An antibody Fv against a lactococcin 972 family bacteriocin

The binder covers a stretch of exposed strand, the loop that follows it and the nearby C-terminal end of its target, a lactococcin 972 family bacteriocin from Enterococcus faecium. This surface mixes basic side chains and glutamines with valines and tyrosines. All structures and binding outcomes described here are computational predictions, not measurements.

Target sequence, possibly a single domain of the protein: MEICCWRRDFNCGVNGFKVYANYYHARAKHSATAKNGRGGQVRSVQKAGVRAYATCNATLTGNTGWWNVY

Starting Fv: VH: EVQLVESGGGLVQPGGSLRLSCAASGYTSGNYWMNWVRQAPGKGLEWVGDINHEYGTTNYNQNFKDRFTISRDKSKNTAYLQMNSLRAEDTAVYYCARESTIIINDPYDYYWGQGTLVTVSS VL: DIQMTQSPSSLSASVGDRVTITCRASESVSANGESFLNWFQQKPGKAPKLLIYSASNLQSGVPSRFSGSGSGTDFTLTISSLQPEDFATYYCHQDFSNEDAFGQGTKVEIK

In silico complex, binder last:
Amino acid sequence: MEICCWRRDFNCGVNGFKVYANYYHARAKHSATAKNGRGGQVRSVQKAGVRAYATCNATLTGNTGWWNVY
Amino acid sequence: EVQLVESGGGLVQPGGSLRLSCAASGYTSGNYWMNWVRQAPGKGLEWVGDINHEYGTTNYNQNFKDRFTISRDKSKNTAYLQMNSLRAEDTAVYYCARESTIIINDPYDYYWGQGTLVTVSS
Amino acid sequence: DIQMTQSPSSLSASVGDRVTITCRASESVSANGESFLNWFQQKPGKAPKLLIYSASNLQSGVPSRFSGSGSGTDFTLTISSLQPEDFATYYCHQDFSNEDAFGQGTKVEIK
């Protein structure tokens, strides 16, 4: 995992074959994004109170994840 | 491919109750929102509420929160709309609609069932 | 909750006309470069169909004559050259807040 910013209720990493990112926010619409090193990218957007989960296929390098609050 | 079938509509007297079902089939992830939307004859769309299928979290249009309850049964891939204390103005076609949570590099979708008619009349 | 107001409520147009429908939200439905605004088409006796999501993204299978634009509180659906199958009612929809809302609809009729 090249970049995984620390944040309360945010998790990201690589679990063998997948980049994962997940994020929870109790009061706001929010998202989690997973991206690999070959342009594969998934963003999951959720309403307040539901954890957002995003995964995509991992690559050897360039795997990253981030969150957003709206 | 996802398919949605609403059922449970019909004729009911004012003050009565009715439970609608929305059965989903086809390939789906478990983390989606099932929406209930209604449309009175000749009128526009009115959002009733939703439920997250995976976690059971619900949201409601404030106008219905004290009379309507949304639930789901994960084992049956089915969402429910329980309607109580029905009034003539609740007469409408009730749709369920499956909303995906993905908005980048995967298809976003908001897929509707065919609707089921509820008529509230003396 | 966020109120959605469409304009006009109805219009008459001929095949080939350019049609513009506007949608105004009572408060912003956009944040961090994303707009939580969708457009639906509904033909009589049928369920609605998603045309545009996130203000400007055309859903798969929707003709390219449909387009969406806008941000914040003001949004537009445009049909560049109206076809016979486009006579329908169009709804904007926000899912920014936890309580979704639809506009009142715009009926597009044949002249």

Numbering runs sequentially along each chain, not by an antibody scheme. Binder residues are marked heavy-chain or light-chain, and all others belong to the target.

At the start, CDR-H3 runs along the target strand from Gln41 to Val45, making backbone hydrogen bonds. The other heavy-chain loops meet Gln46, Lys47, Val50 and Tyr53, while the light chain covers Lys29, Tyr70 and their surroundings and also reaches Lys47. Each trial edits the best design so far, the incumbent, and is compared with it.

Trial 1. Heavy-chain Asp50Asn/light-chain Asn98Leu comes out behind in the prediction. Heavy-chain Asp50, in CDR-H2, forms a salt bridge with Lys47, which the neutral amide only grazes. The CDR-L3 leucine rests against Ala48, giving up a backbone hydrogen bond to Lys47. The pose shifts, and CDR-H3 loses its backbone bonds to Arg43 and Val45. Loosening the hold on Lys47 may unsettle the wider interface, though either edit could be responsible.

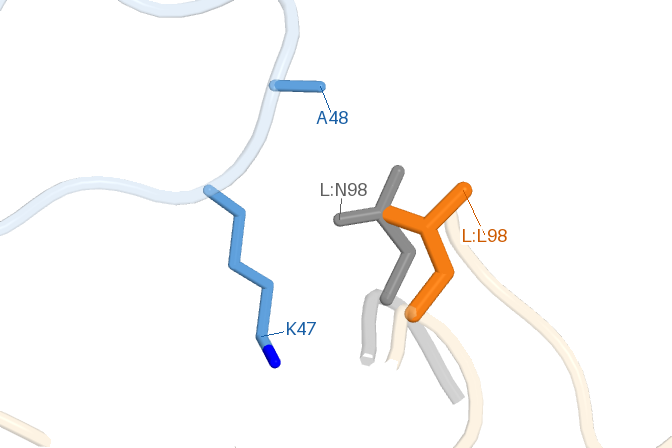
Light-chain Asn98Leu beside target Lys47 and Ala48, with the old side chain gray, the new one orange and target residues blue. The close-ups each come from a single predicted structure, whose polar contacts are dashed; the description keeps to bonds found in a majority of the models.

Trial 2. Heavy-chain Asp50Phe/Ile104Leu is expected to be a far weaker binder. The original residues pair with Lys47 and pack against Gln41 and Arg43, respectively, but the variant cannot be placed on the target with confidence, so its contacts are unknown. Exchanging a charge partner for a bulky ring seems the harsher change, although the leucine is not tested separately.

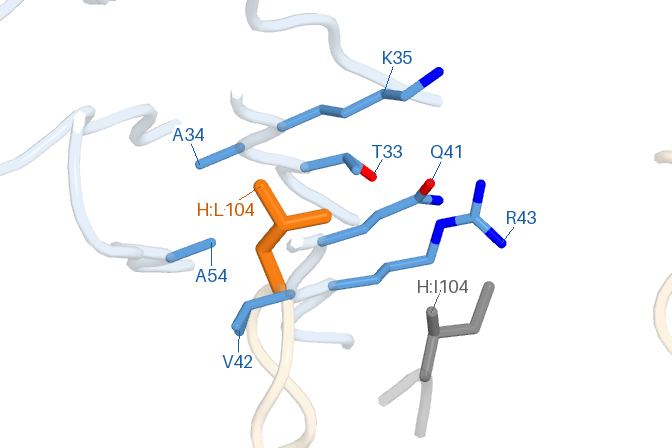
Heavy-chain Ile104Leu, overlaid on the earlier design's pose, near target Gln41, Val42 and Arg43.

Trial 3. With heavy-chain Tyr55Phe/Asn105Ile, the prediction is essentially unchanged. The CDR-H2 ring still lies against Val50 and Tyr53, suggesting that its hydroxyl adds little. In CDR-H3, isoleucine trades a hydrogen bond to the Gln41 backbone for packing against Gln41 and Val42, and light-chain Asn98 gains a bond to the Ala48 backbone. The incumbent stays.

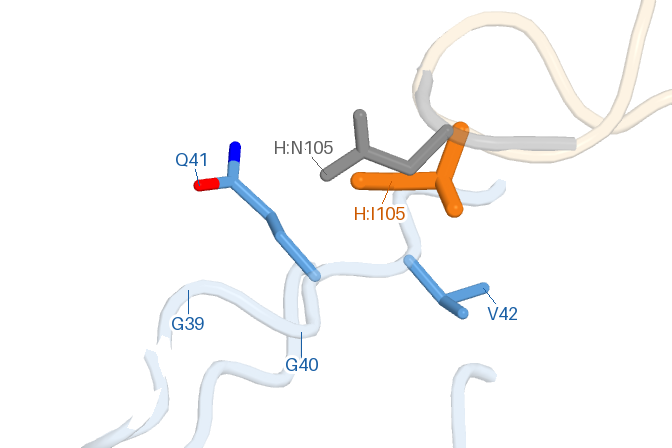
Heavy-chain Asn105Ile beside target Gly39, Gly40, Gln41 and Val42.

Trial 4. Heavy-chain Asn31Asp comes out ahead in the prediction and is carried forward. This CDR-H1 residue hydrogen-bonds to Gln46 both before and after. A carboxylate may accept that bond more strongly, and its charge should suit a basic surface with Arg51 nearby, though no new salt bridge appears. Elsewhere, light-chain Asn98 gains a bond to the Ala48 backbone, while heavy-chain Asn105 lets go of Gln41 and light-chain Phe36 of Val45.

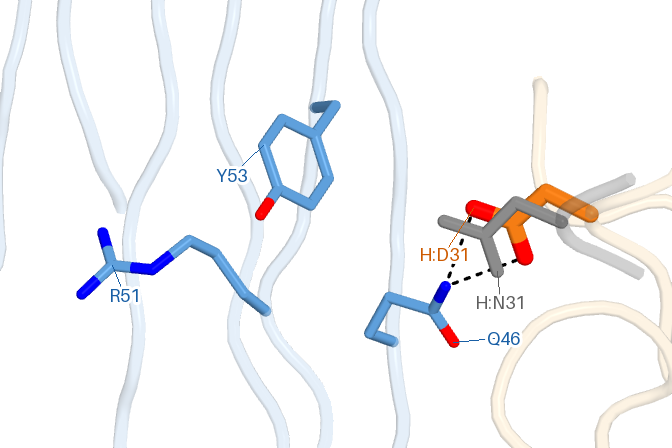
Heavy-chain Asn31Asp with target Gln46, Arg51 and Tyr53.

Trial 5. Heavy-chain Thr57Gly is expected to be a weaker binder. The CDR-H2 threonine packs against Val50, whereas glycine makes no lasting contact with the target. Heavy-chain Asn105 recovers its bond to the Gln41 backbone, evidently without making up the difference. The likely costs are lost cover for the valine and a more flexible loop.

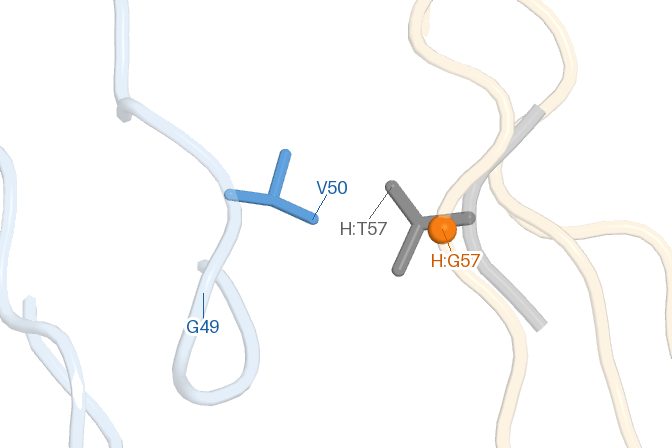
Heavy-chain Thr57Gly next to target Gly49 and Val50.

Trial 6. Heavy-chain Ile104Val/light-chain Asp100Asn finishes level with the incumbent in the prediction and is not kept. The valine packs against Gln41 and Arg43, where the incumbent's isoleucine touches Val42. The CDR-L3 asparagine loses the salt bridge to Lys47, while light-chain Asn32 gains a hydrogen bond to Asn68. That bridge may be dispensable while heavy-chain Asp50 remains, or the other changes may offset its loss.

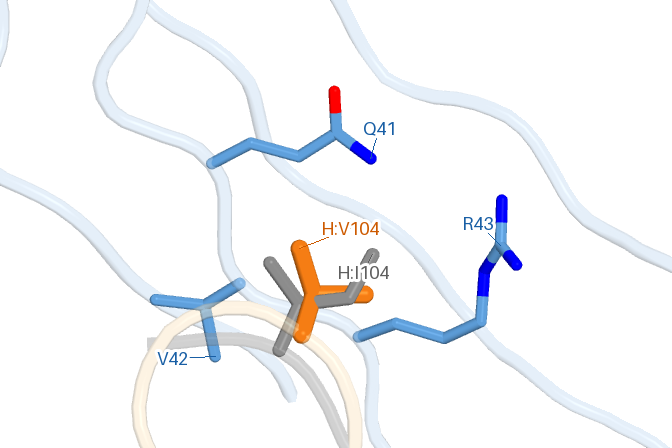
Heavy-chain Ile104Val against target Gln41, Val42 and Arg43.

Trial 7. Heavy-chain Asp31Ser/light-chain Phe36Trp falls behind in the prediction. The short, neutral serine hardly reaches Gln46, and the hydrogen bond is gone. In CDR-L1, tryptophan keeps the phenylalanine's contacts with Lys29 and Tyr70 and adds Val45. The contacts point to the serine as the likelier cause, but the edits are not separated.

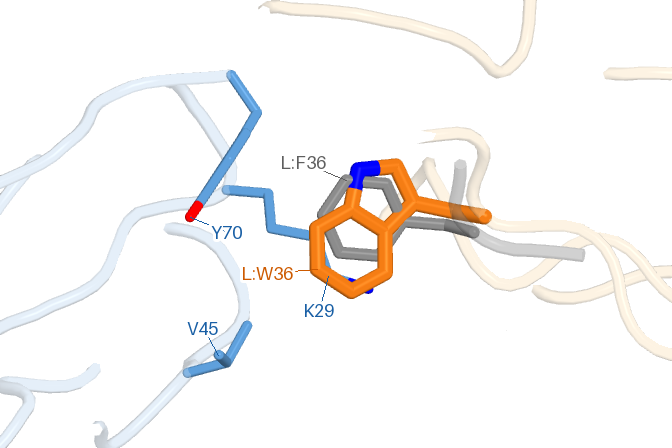
Light-chain Phe36Trp among target Lys29, Val45 and Tyr70.

Trial 8. Heavy-chain Asn52Met/light-chain Ser97Val makes no appreciable difference to predicted binding, and the incumbent stands. Old and new side chains alike only brush the target, near Gln46 and Val50 for the heavy chain and Lys47 for the light chain. Extra hydrophobicity presumably gains little where it finds nothing to pack against.

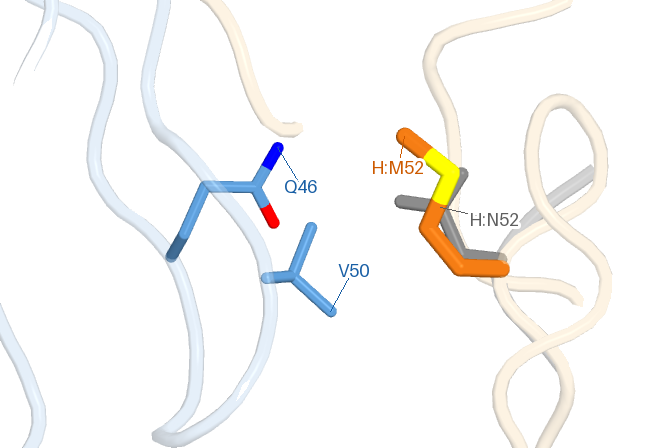
Heavy-chain Asn52Met near target Gln46 and Val50.

Trial 9. Heavy-chain Thr57Pro/Ile103Arg is expected to be a stronger binder and becomes the incumbent. Proline keeps the contact with Val50 and may stiffen CDR-H2. The CDR-H3 arginine preserves the backbone pairing with Arg43 and adds packing against Val45, plausibly through its long aliphatic stem. Heavy-chain Asn105 also regains its bond to the Gln41 backbone. The gain cannot be divided between the two edits.

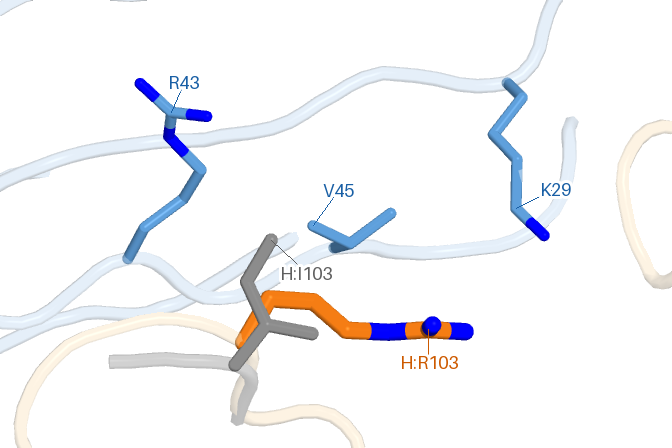
Heavy-chain Ile103Arg with target Lys29, Arg43 and Val45.

Trial 10. Heavy-chain Arg103Lys comes out far behind in the prediction. Lysine makes the same backbone bond to Arg43 and still packs against Val45, and heavy-chain Ile102 even adds a contact with Val42. The contacts do not explain the drop. Arginine's flat guanidinium group may fit here in a way lysine's amine cannot; positive charge alone is evidently not enough.

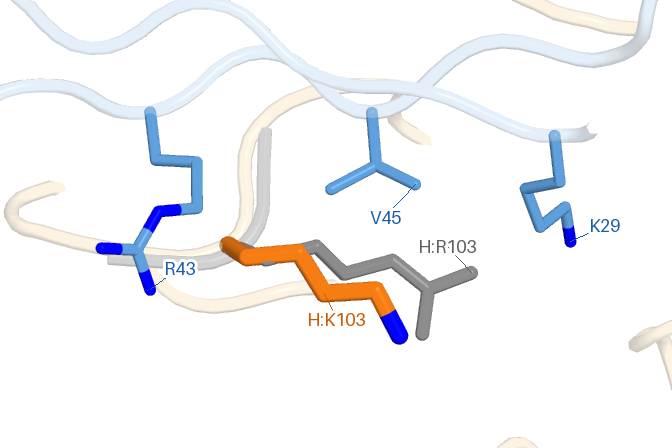
Heavy-chain Arg103Lys with target Lys29, Arg43 and Val45.

Trial 11. Light-chain Phe36Trp/Asp95Arg is expected to be a much weaker binder. In the incumbent, light-chain Phe36 lies against Lys29 and Tyr70, while light-chain Asp95, in CDR-L3, holds Lys29 through a salt bridge and a backbone hydrogen bond. The variant has no reliable pose. Repulsion between the new arginine and Lys29 is a reasonable suspicion, though the larger ring could contribute.

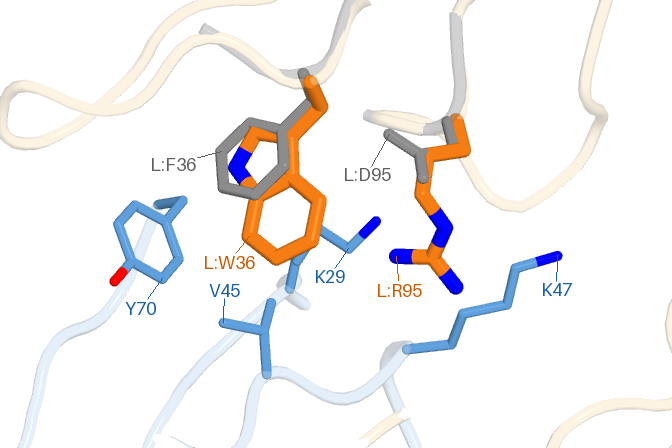
Light-chain Phe36Trp/Asp95Arg, overlaid on the earlier design's pose, with target Lys29, Val45, Lys47 and Tyr70.

Trial 12. Heavy-chain Thr101Gly drops far behind in the prediction. The CDR-H3 threonine pairs its backbone with Val45 and packs against Gln46, and glycine keeps neither interaction. Heavy-chain Asn52 picks up Val50, but heavy-chain Tyr55 leaves Tyr53, and light-chain Asn98 loses its packing against Lys47 and its bond to Ala48. A beta-branched residue probably holds this segment extended for strand pairing, which flexible glycine does poorly.

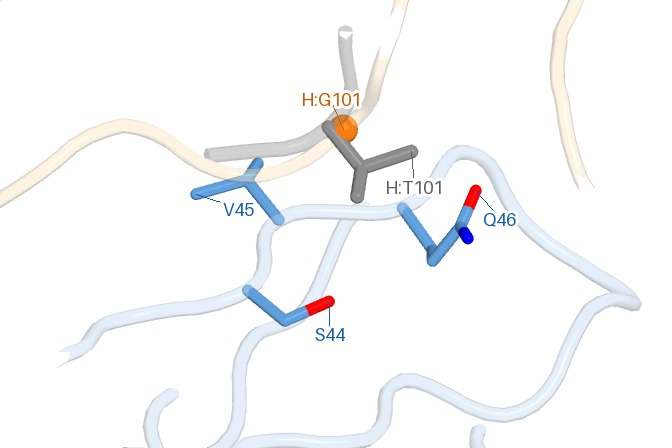
Heavy-chain Thr101Gly along target Ser44, Val45 and Gln46.

Trial 13. Heavy-chain Pro57Ile/light-chain Phe36Met is expected to be a weaker binder. Isoleucine still meets Val50, but methionine keeps only Tyr70 and loses Lys29. The loss comes despite new contacts from heavy-chain Ile102 to Val42 and from light-chain Glu34 to Tyr70. Giving up either the proline's rigidity or the aromatic face beside Lys29 could account for it.

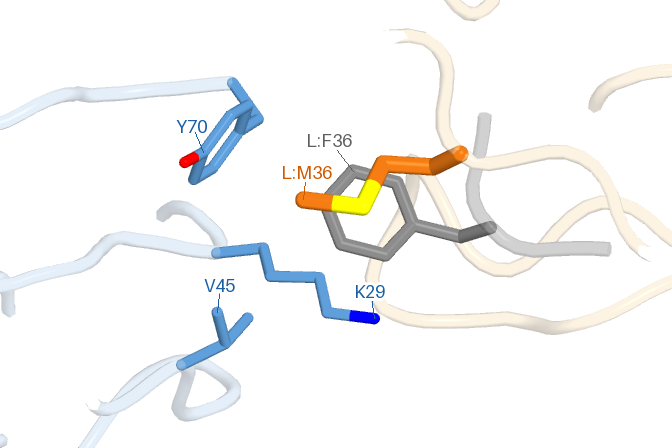
Light-chain Phe36Met among target Lys29, Val45 and Tyr70.

Trial 14. For heavy-chain Asn105Asp/light-chain Phe36Trp, predicted binding is about the same, so neither edit is kept. The aspartate loses the hydrogen bond to the Gln41 backbone, while tryptophan again spans Lys29, Val45 and Tyr70. Unless the effects cancel, the larger ring is tolerated, which strengthens the suspicion against its partner edits in trials 7 and 11.

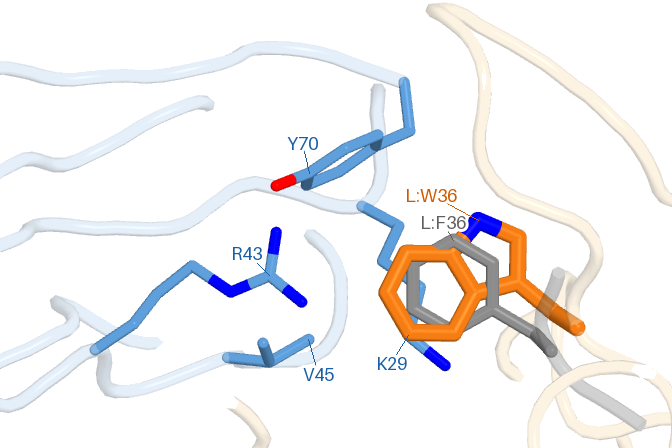
Light-chain Phe36Trp with target Lys29, Arg43, Val45 and Tyr70.

Trial 15. Light-chain Ala31Gly/Asp100Glu moves ahead in the prediction, and both edits are carried forward. The CDR-L1 glycine gives up most of the alanine's contact with Tyr70. Glutamate keeps the salt bridge to Lys47 and, being one methylene longer, also packs against it. Heavy-chain Trp33 gains packing against Gln46 as heavy-chain Thr101 loses it, and heavy-chain Asn105 drops a bond to Gln41. A closer fit around Lys47 is a plausible explanation, but the glycine may also contribute.

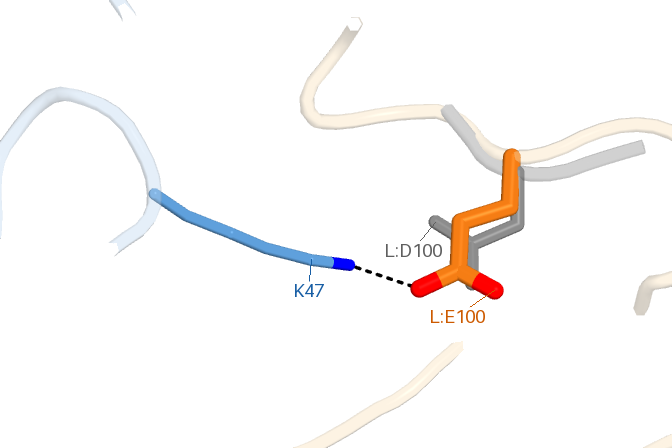
Light-chain Asp100Glu beside target Lys47.

Trial 16. Light-chain Ser30Met leaves the prediction about where it was and is not adopted. This CDR-L1 position is only in glancing range of Tyr70 with either side chain, so methionine probably has little to engage. Elsewhere, heavy-chain Ile104 gains packing against Gln41 and Arg43, and light-chain Glu100 loses its packing against Lys47.

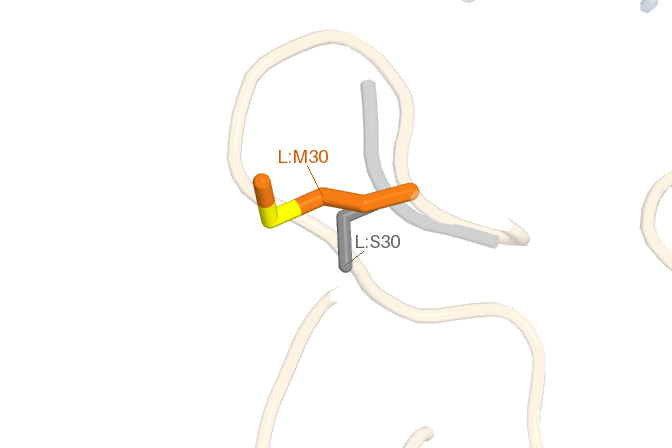
Light-chain Ser30Met, with no target residue close enough to be drawn.

Trial 17. Light-chain Phe36Leu/Asp95Phe is expected to be a far weaker binder. Leucine still touches Lys29 and Tyr70. The new phenylalanine retains the backbone hydrogen bond to Lys29 but cannot form the salt bridge, and light-chain Asn32 now merely rests against Asn68 without hydrogen-bonding to it. As in trial 11, the lysine's lost acidic partner is the leading suspect, though both trials also alter light-chain Phe36.

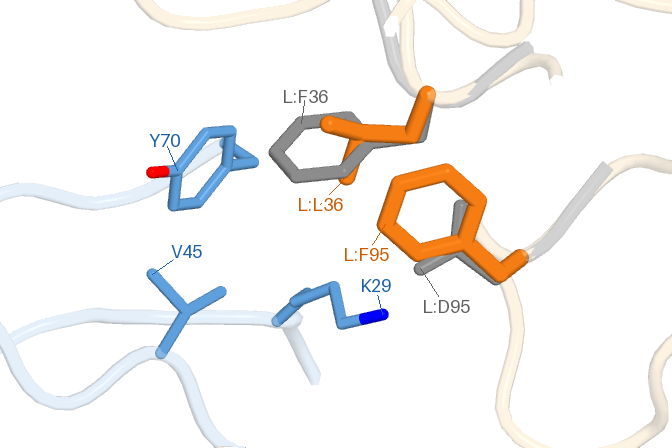
Light-chain Phe36Leu/Asp95Phe with target Lys29, Val45 and Tyr70.

The best design overall is the one from trial 15, carrying heavy-chain Asn31Asp/Thr57Pro/Ile103Arg and light-chain Ala31Gly/Asp100Glu. It is expected to be a far stronger binder than the starting Fv, and its interface is modelled with confidence.

Final Fv: VH: EVQLVESGGGLVQPGGSLRLSCAASGYTSGDYWMNWVRQAPGKGLEWVGDINHEYGPTNYNQNFKDRFTISRDKSKNTAYLQMNSLRAEDTAVYYCARESTIRINDPYDYYWGQGTLVTVSS VL: DIQMTQSPSSLSASVGDRVTITCRASESVSGNGESFLNWFQQKPGKAPKLLIYSASNLQSGVPSRFSGSGSGTDFTLTISSLQPEDFATYYCHQDFSNEEAFGQGTKVEIK

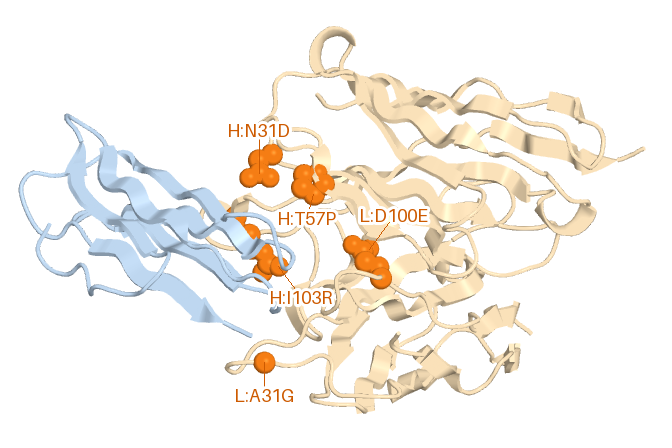
The final complex, with the target pale blue, the binder pale orange and the side chains that differ from the start as orange spheres.

The predictions favor a binder that pairs its backbone with the target's exposed strand and offers acids to the lysines beside it. Along the strand, they favor heavy-chain Thr101 opposite Val45 and heavy-chain Arg103 bonded to the Arg43 backbone, with glycine at the first or lysine at the second carrying a large predicted cost. Lys29 appears to want light-chain Asp95, and Lys47 is best served by heavy-chain Asp50 together with light-chain Glu100. Every variant lacking light-chain Asp95 or heavy-chain Asp50 falls behind, although each carries a second edit.

Around that core, the predictions favor aspartate at heavy-chain 31 for Gln46, proline rather than glycine at heavy-chain 57 against Val50, and an aromatic ring at light-chain 36 across Lys29 and Tyr70. Heavy-chain Trp33 and light-chain Asn32 and Phe96 also sit in the interface but are never varied. Heavy-chain 105 appears forgiving, and added hydrophobic bulk at the rim, at heavy-chain 52 or light-chain 30 and 97, brings no predicted benefit. The changes to avoid are those that slacken the paired strand or take these key acids away from the target's lysines.